# Nanobody variants against a DUF559 domain-containing protein

The target was a DUF559 domain-containing protein from Alphaproteobacteria, and the sequence used may represent a single domain of it.

Target sequence: MPARVEKSKTAFARSLRRRMTTAEEMLWRALRGKKFANLKFRRQVPIGRFVVDFLCVERRFVVELDGAPHEALEQQDHDALRDAYLRERGYRILRLKNDVVIGGGDIALDMIREAIMQGE

Starting nanobody sequence: QVQLVESGGGLVQAGGSLRLSCAASGFTVSDYSMGWYRQAPGKQRELVAAIKPSGKTKYADFVKGRFTISRGNAKNTVYLQMNSLSVEDTAVYYCATLGIEIERDRDMMYWGQGTQVTVSS

Predicted complex (target, then binder):
């Protein structure tokens, strides 16, 4: 079950969701159109029964944004299942705090570049 | 097992200085991108400064020139030197890892418990 109704019912949950949406939009602006290292990224990509935030198909590289300390057990279990599923299929996953995207300038992009290049 | 413990906060007059420390255990700070964040009551948490494994640093626009992030490898500690403090810098300051590649361990996405900085005029 999507937790959209439950998350939108509290001011804290709304704040986290808004901040996540902002971070996703900012990162997408930097990644789209091969602007980043001449690599093609896609967003909101289904892989199996899961949806990943950003995917570089060429490198089998996933970038996930994390907006909050792990507060909800359901969220943590879902993340663990998704991570295991992806890793078993050869995907590498970089998880970034969305605060790094929102306030960090090019730090998030540098972290992505460094992680992707390790896989060369 | 992994722990980040901030210290060095306190009450200081405007124009003054404080040095915050973030002692890490369970991992080596120079291997990860580390940052300082702050949160004032009723406001959103915001990044203050970051340091990458390479030693490259980055600062939020509001910090420019007043704060310096650094690390001491022998003590496995990240520092924030804060100079020319103003009342607007009053907040709880947190040390944190900025991101991790998951094949290691998700538990490496850590926050410290925070240290209060209060600047009086």
């Amino acid at each position: 079950m999507p937790a959209r109704v439950e998350k939108s019912k509290t001011a804290f949950a709304r704040s986290l969701r808004r901040r996540m949406t902002t971070a996703e939009e900012m990162l997408w602006r930097a990644l789209r159109g091969k602007k980043f290292a001449n690599l093609k990224f896609r967003r909101q990509v289904p892989i199996g029964r899961f949806v990943v935030d950003f995917l570089c198909v060429e490198r089998r590289f996933v970038v996930e944004l994390d907006g909050a300390p792990h507060e909800a057990l359901e969220q943590q279990d879902h993340d663990a299942l998704r991570d295991a599923y992806l890793r078993e299929r050869g995907y590498r996953i970089l998880r970034l705090k969305n605060d790094v995207v929102i306030g960090g300038g090019d730090i998030a992009l540098d972290m992505i570049r460094e992680a992707i290049m390790q896989g060369e | 097992q992994v722990q980040l413990v901030e210290s060095g906060g306190g009450l200081v007059q405007a124009g003054g200085s404080l040095r915050l420390s973030c002692a890490a255990s369970g991992f080596t700070v120079s291997d990860y991108s580390m940052g300082w964040y702050r949160q004032a009551p009723g406001k959103q948490r915001e990044l203050v400064a970051a340091i990458k494994p390479s030693g490259k640093t980055k600062y939020a626009d509001f910090v420019k020139g007043r704060f310096t992030i650094s690390r001491g490898n022998a003590k496995n500690t990240v520092y924030l030197q804060m100079n020319s403090l103003s009342v607007e810098d009053t907040a709880v300051y947190y040390c944190a890892t900025l991101g991790i590649e998951i094949e290691r361990d998700r538990d490496m996405m850590y926050w410290g418990q925070g240290t209060q900085v209060t600047v009086s005029s």

The site centred on a target strand running from Arg92 to Lys97. It also took in helical residues such as Arg87, Ile107, Asp110, Met111 and Glu114, and a short loop at Gly104. Numbering is sequential along each chain and follows no antibody scheme.

In the starting design, the binder's CDR3 lay along that strand, with Leu98, Ile100 and Ile102 making backbone hydrogen bonds to target Lys97, Arg95 and Ile93, respectively. CDR1 and CDR2 faced the helix bearing target Met111. All structures and binding outcomes here were computed predictions, with nothing measured. Each round mutated the best design so far, called the working design.

## Round 1: Lys58→Trp

The binder with Lys58→Trp was predicted to be a stronger hit than the working design. In CDR2, the lysine had rested against target Ile107. Tryptophan kept that contact and also reached target Gly104, while binder Met109 gained a contact with target Leu96. Glycine leaves its backbone exposed, and a flat ring probably covered this patch better than a flexible, charged chain. The mutation was carried forward.

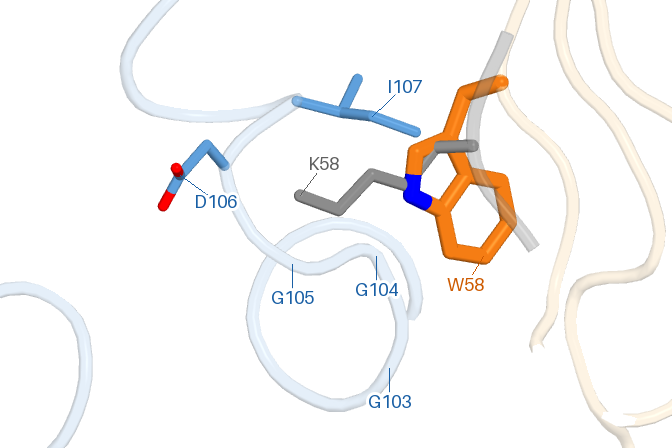
Lys58→Trp beside target Gly104 and Ile107, with the old side chain in gray, the new one in orange and target residues in blue. The close-ups each come from a single predicted structure, whose polar contacts are dashed; a bond that most other predictions lack is treated as absent in the text.

## Round 2: Glu101→Trp

Relative to the working design, Glu101→Trp made the predicted interaction with the target far weaker. The CDR3 glutamate had formed a salt bridge with target Arg92. The variant could not be placed reliably on the target, so its contacts were unknown. Losing the charge pair, adding bulk within the paired strand, or both could have been responsible. Glu101 was retained.

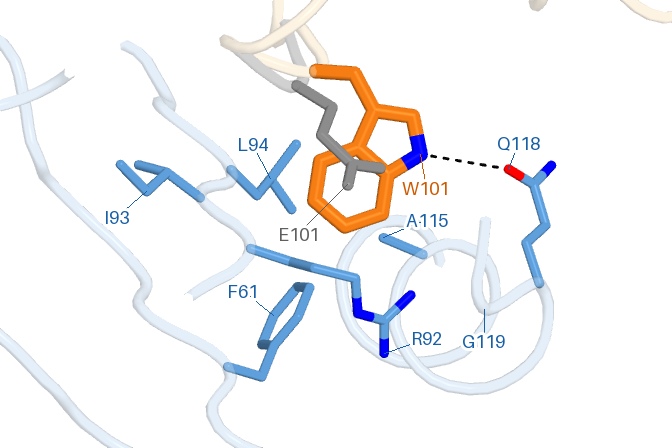
Glu101→Trp with nearby target residues, including Phe61, Arg92 and Leu94.

## Round 3: Lys52→Leu

The computed effect of Lys52→Leu on binding, judged against the working design, was a large improvement. This CDR2 lysine had made salt bridges with target Asp110 and Glu114. Leucine instead nestled against those residues and target Met111. Binder Ser54 gained hydrogen bonds to target Glu114, and binder Arg45 gained a salt bridge with target Asp99.

Exposed salt bridges often contribute little, because the charges are already well solvated by water. Covering the methionine and the carbon portions of the acidic side chains was plausibly worth more. Leu52 joined the working design.

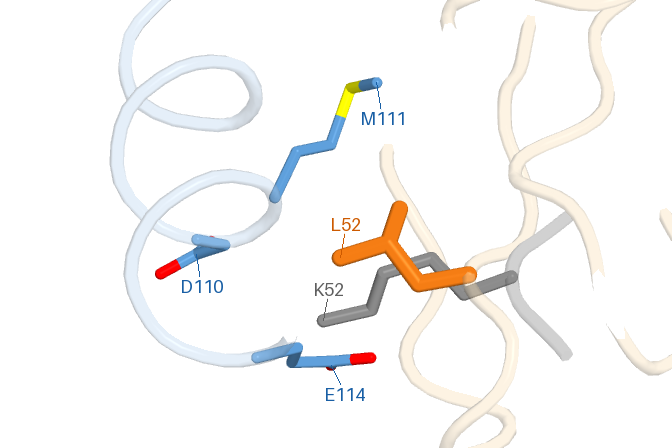
Lys52→Leu facing target Asp110, Met111 and Glu114.

## Round 4: Gly99→Phe and Asp105→Gln

With Gly99→Phe and Asp105→Gln, both in CDR3, the binder was predicted to be a far weaker hit than the working design. Gly99 had only grazed target Arg95, Leu96 and Met111, whereas phenylalanine pressed against target Leu94 and Met111. Gln105 gave up the aspartate's salt bridge with target Arg87 and found no lasting partner.

Binder Leu98 also lost its backbone bond to target Lys97, and binder Arg45 and Glu101 lost their salt bridges. The ring may have pried the strands apart, but the two mutations' costs could not be separated. Neither was kept.

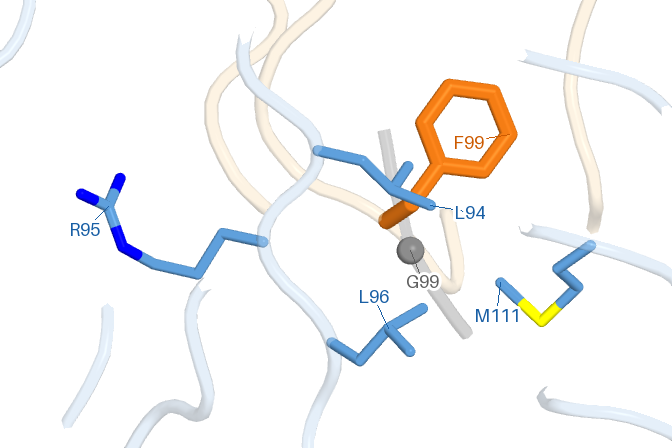
Gly99→Phe beside target Leu94, Arg95, Leu96 and Met111.

## Round 5: Gly99→Gln and Glu103→Trp

Relative to the working design, Gly99→Gln with Glu103→Trp made the modelled interaction far weaker. Gln99 reached target Leu94 and Met111. Further along CDR3, Glu103 had merely brushed target Arg87, while tryptophan lay against target Phe61, Arg92 and Ile93.

Despite this added contact, binder Thr97 and Leu98 lost their backbone hydrogen bonds with target Lys97. This again suggested crowding at binder position 99, although Trp103 could have contributed. Both mutations were dropped.

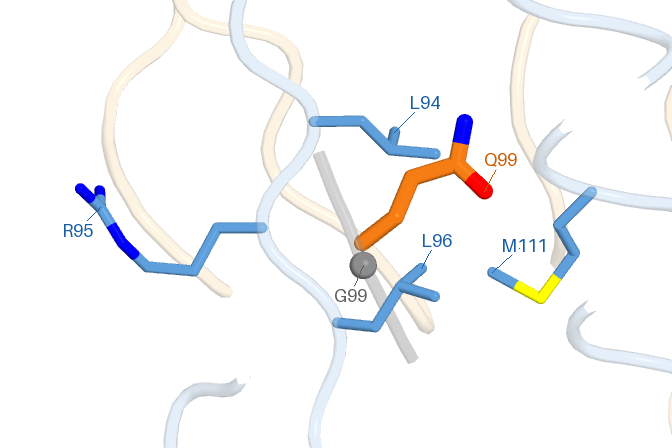
Gly99→Gln beside target Leu94, Arg95, Leu96 and Met111.

## Round 6: Trp58→Thr

The predicted effect of Trp58→Thr on binding, judged against the working design, was a large reduction. By this stage the tryptophan covered target Gly103, Gly104 and Ile107 and hydrogen-bonded to the Gly104 backbone. Threonine kept only the Ile107 contact. Binder Glu103 gained a backbone hydrogen bond with target Arg87, but binder Arg45 lost its salt bridge with target Asp99. Threonine was probably too small to span the glycine patch, and Trp58 stayed.

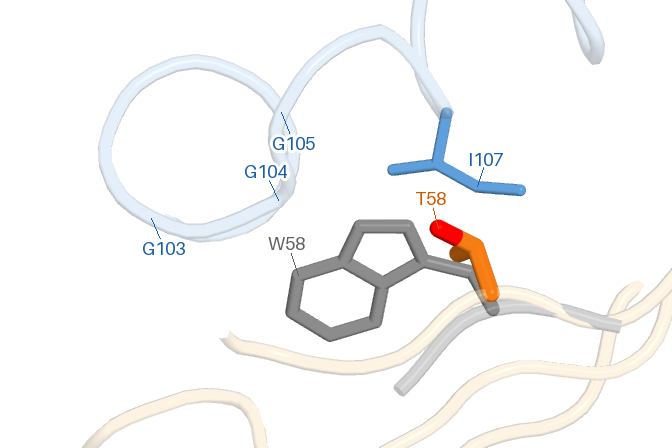
Trp58→Thr near target Gly103, Gly104, Gly105 and Ile107.

## Round 7: Met109→Trp

The binder with Met109→Trp was a weaker predicted hit than the working design. Late in CDR3, methionine had touched target Asp66, Arg95, Leu96 and Lys97. Tryptophan kept all of these and added a hydrogen bond to Asp66, while binder Ile102 gained contact with target Arg87. The contacts did not explain the decline, though a flexible chain may have fitted this surface with less strain. Met109 was retained.

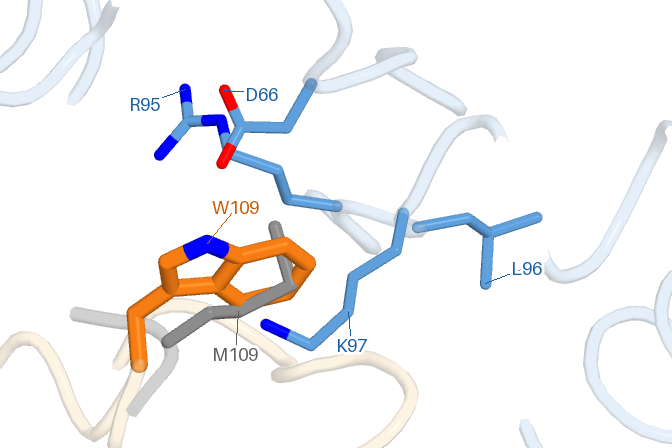
Met109→Trp against target Asp66, Arg95, Leu96 and Lys97.

## Round 8: Glu103→Arg and Met108→Lys

Relative to the working design, Glu103→Arg with Met108→Lys made the predicted interaction stronger. Where glutamate had hardly reached target Arg87, Arg103 made a backbone hydrogen bond with it and also hydrogen-bonded to target Gln118, despite lying near the like charge of target Arg92. Also in CDR3, Met108 had lacked a stable contact, and lysine only skimmed target Gln76.

Binder Thr97 lost its hydrogen bond with target Lys97, and binder Leu98 and Met109 lost contact with target Met111 and Asp66, respectively. The new bonds at Arg103 offered one explanation, but neither mutation was tested alone. Both were carried forward.

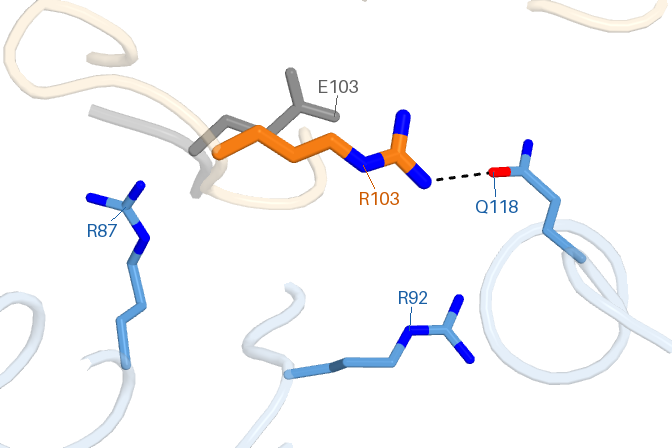
Glu103→Arg among target Arg87, Arg92 and Gln118.

## Round 9: Ser54→His and Thr97→Tyr

Judged against the working design, the computed effect of Ser54→His with Thr97→Tyr was a large reduction in binding. In CDR2, histidine replaced serine's hydrogen bonds to target Glu114 with a glancing contact. Binder Leu52 lost its hold on target Met111 and Glu114, and binder Lys56 no longer lay snugly against target Asp110.

In CDR3, Tyr97 restored a backbone hydrogen bond with target Lys97, and binder Tyr37, Leu98 and Met109 gained contacts. Disruption of CDR2 may have outweighed those gains, though neither mutation could be blamed individually. Both were discarded.

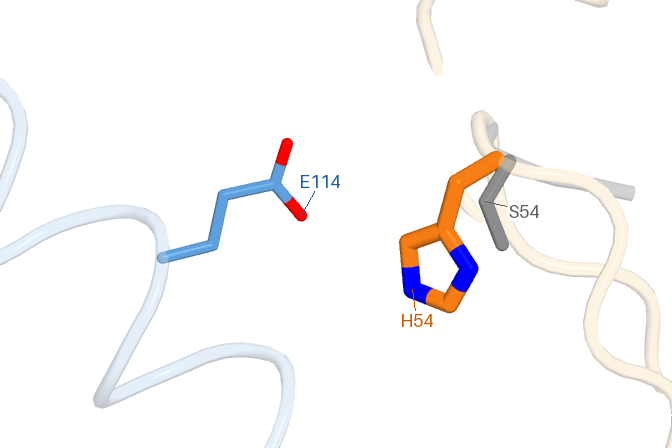
Ser54→His beside target Glu114, with the earlier binder superimposed on the new pose.

## Round 10: Leu98→Gly

The binder with Leu98→Gly was predicted to be a far weaker hit than the working design. This CDR3 leucine had paired its backbone with target Lys97 and leaned on target Val100. No dependable bound arrangement emerged for the variant. Glycine can make the same backbone bond, so the likely costs were lost hydrophobic contact and a floppier strand. Leu98 stayed.

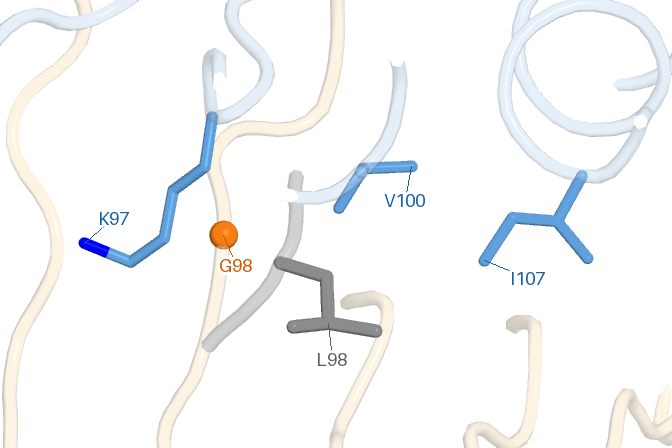
Leu98→Gly near target Lys97, Val100 and Ile107, with the variant superimposed on the earlier design's pose.

## Round 11: Leu52→Arg

Relative to the working design, Leu52→Arg made the modelled interaction weaker. Arginine formed salt bridges with target Asp110 and Glu114 but gave up leucine's close fit against target Met111 and Glu114. Binder Ser54 lost its hydrogen bonds to Glu114, and binder Lys56 sat less closely against Asp110. Like the original lysine, a long cation here seemed to cost nonpolar contact and compete with the serine for the target glutamate. Leu52 was retained.

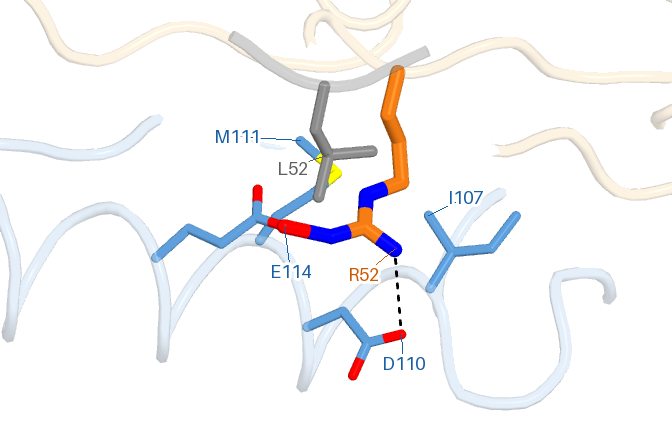
Leu52→Arg facing target Ile107, Asp110, Met111 and Glu114.

## Round 12: Lys56→Arg and Trp58→Phe

The predicted effect of Lys56→Arg with Trp58→Phe on binding, judged against the working design, was about neutral. In CDR2, Arg56 preserved lysine's contact and salt bridge with target Asp110. Phe58 still covered target Gly104 and Ile107, without tryptophan's hydrogen bond or its contact with target Gly103. Unless the mutations offset each other, an aromatic face mattered more than that bond. Neither was adopted.

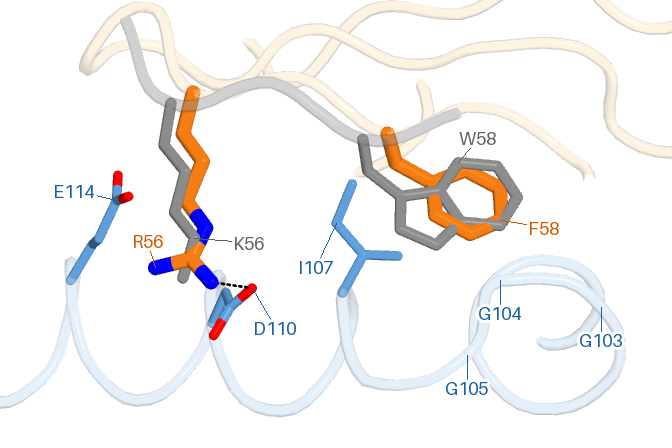
Trp58→Phe and Lys56→Arg with target residues including Gly104, Ile107 and Asp110.

## Round 13: Ser33→Ala

The binder with Ser33→Ala was predicted to be a hit comparable to the working design. Both residues at this CDR1 position touched target Met111, suggesting that the hydroxyl was dispensable. Binder Ser54 lost its backbone hydrogen bond with target Glu114, and binder Met109 lost contact with target Leu96, at no evident cost. Ser33 stayed.

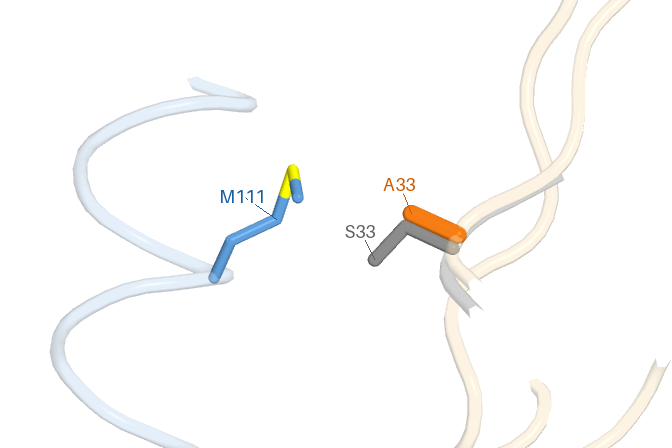
Ser33→Ala next to target Met111.

## Round 14: Gly99→Asn

Relative to the working design, Gly99→Asn made the computed interaction weaker. Asparagine met target Leu94, Leu96 and Met111 more fully than glycine had. Binder Leu98 regained contact with target Met111, while binder Glu101 lost its close fit against target Arg92.

This round isolated position 99 and agreed with the earlier paired mutations. Glycine probably let CDR3 settle against the target in a way that these side chains hindered, even as they added contacts. Gly99 was retained.

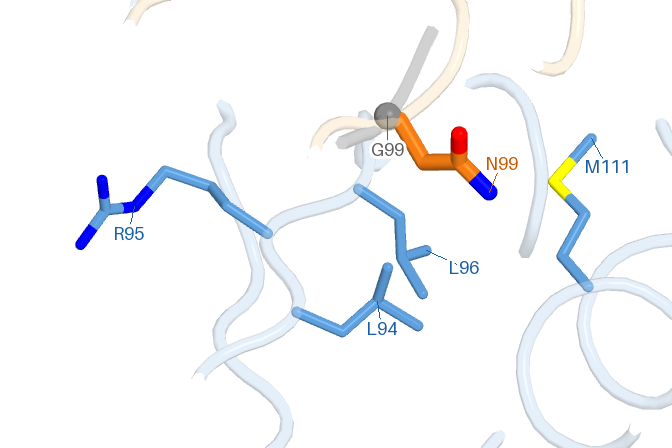
Gly99→Asn beside target Leu94, Arg95, Leu96 and Met111.

## Round 15: Ile100→Glu

Judged against the working design, the predicted effect of Ile100→Glu was a large reduction in binding. The backbone bond to target Arg95 survived, and binder Tyr37, Thr97 and Leu98 gained contacts. However, binder Arg103 lost its hydrogen bond with target Arg87, and binder Asp105 lost its salt bridge to the same residue. The local contacts did not explain the drop. Isoleucine favors a strand conformation and may have helped position the rest of CDR3. Ile100 stayed.

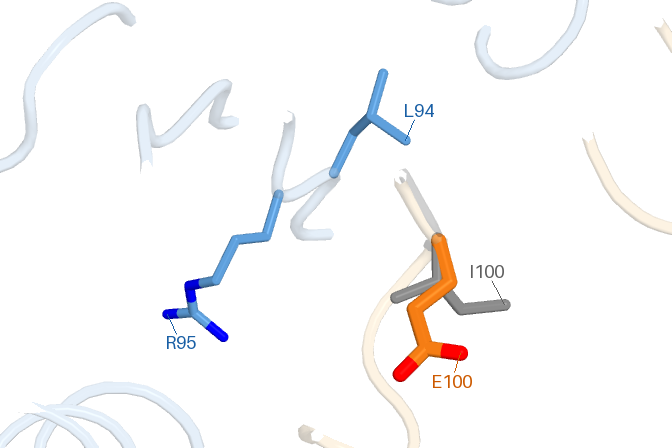
Ile100→Glu alongside target Leu94 and Arg95.

## Round 16: Arg104→Ser

With Arg104→Ser, the binder was predicted to bind about as well as the working design. Either residue at this CDR3 position made only marginal contact with target Arg87, consistent with a side chain that contributed little. Framework residue Trp111 of the binder lost contact with target Lys97 without an apparent penalty. The mutation was not adopted.

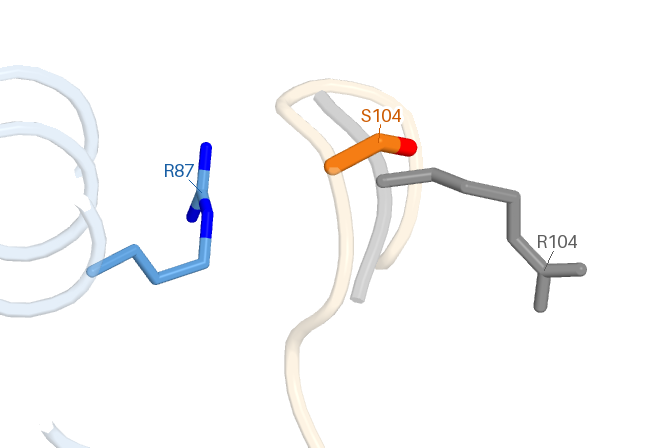
Arg104→Ser near target Arg87.

## The final design

The best design overall came from round 8 and carried Lys52→Leu, Lys58→Trp, Glu103→Arg and Met108→Lys. It was predicted to bind far better than the start, and its interface was modelled with confidence.

Final sequence: QVQLVESGGGLVQAGGSLRLSCAASGFTVSDYSMGWYRQAPGKQRELVAAILPSGKTWYADFVKGRFTISRGNAKNTVYLQMNSLSVEDTAVYYCATLGIEIRRDRDKMYWGQGTQVTVSS

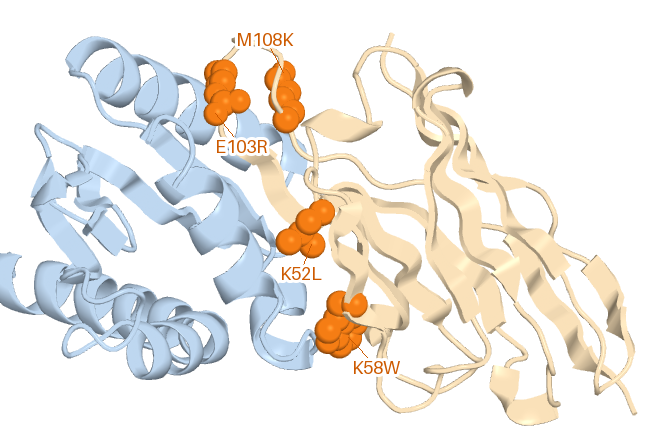
The whole final complex, with the target in pale blue, the binder in pale orange and side chains that differ from the start as orange spheres.

## What this target wants from a binder

The predictions favored a CDR3 paired with the target strand through binder Leu98, Ile100 and Ile102, with glycine at 99 and an acidic residue at 101 facing target Arg92. They preferred methionine to tryptophan at binder position 109, and favored Arg103 and Lys108 as a pair. Binder Arg103 and Asp105 both engaged target Arg87.

In CDR2, the models favored nonpolar leucine at 52 against target Met111 and an aromatic ring at 58 over target Gly104 and Ile107. The best designs also kept a small hydrogen-bonding residue at 54 for target Glu114 and a cation at 56 for target Asp110. Binder positions 33 and 104 tolerated the small residues tried.

The predictions argued against a side chain at binder position 99, a cation at 52, a small residue at 58, glycine at 98, glutamate at 100 and tryptophan at 101. Added contacts often failed to improve predicted binding, particularly when the strand pairing or the fit of CDR2 against the helix was disturbed.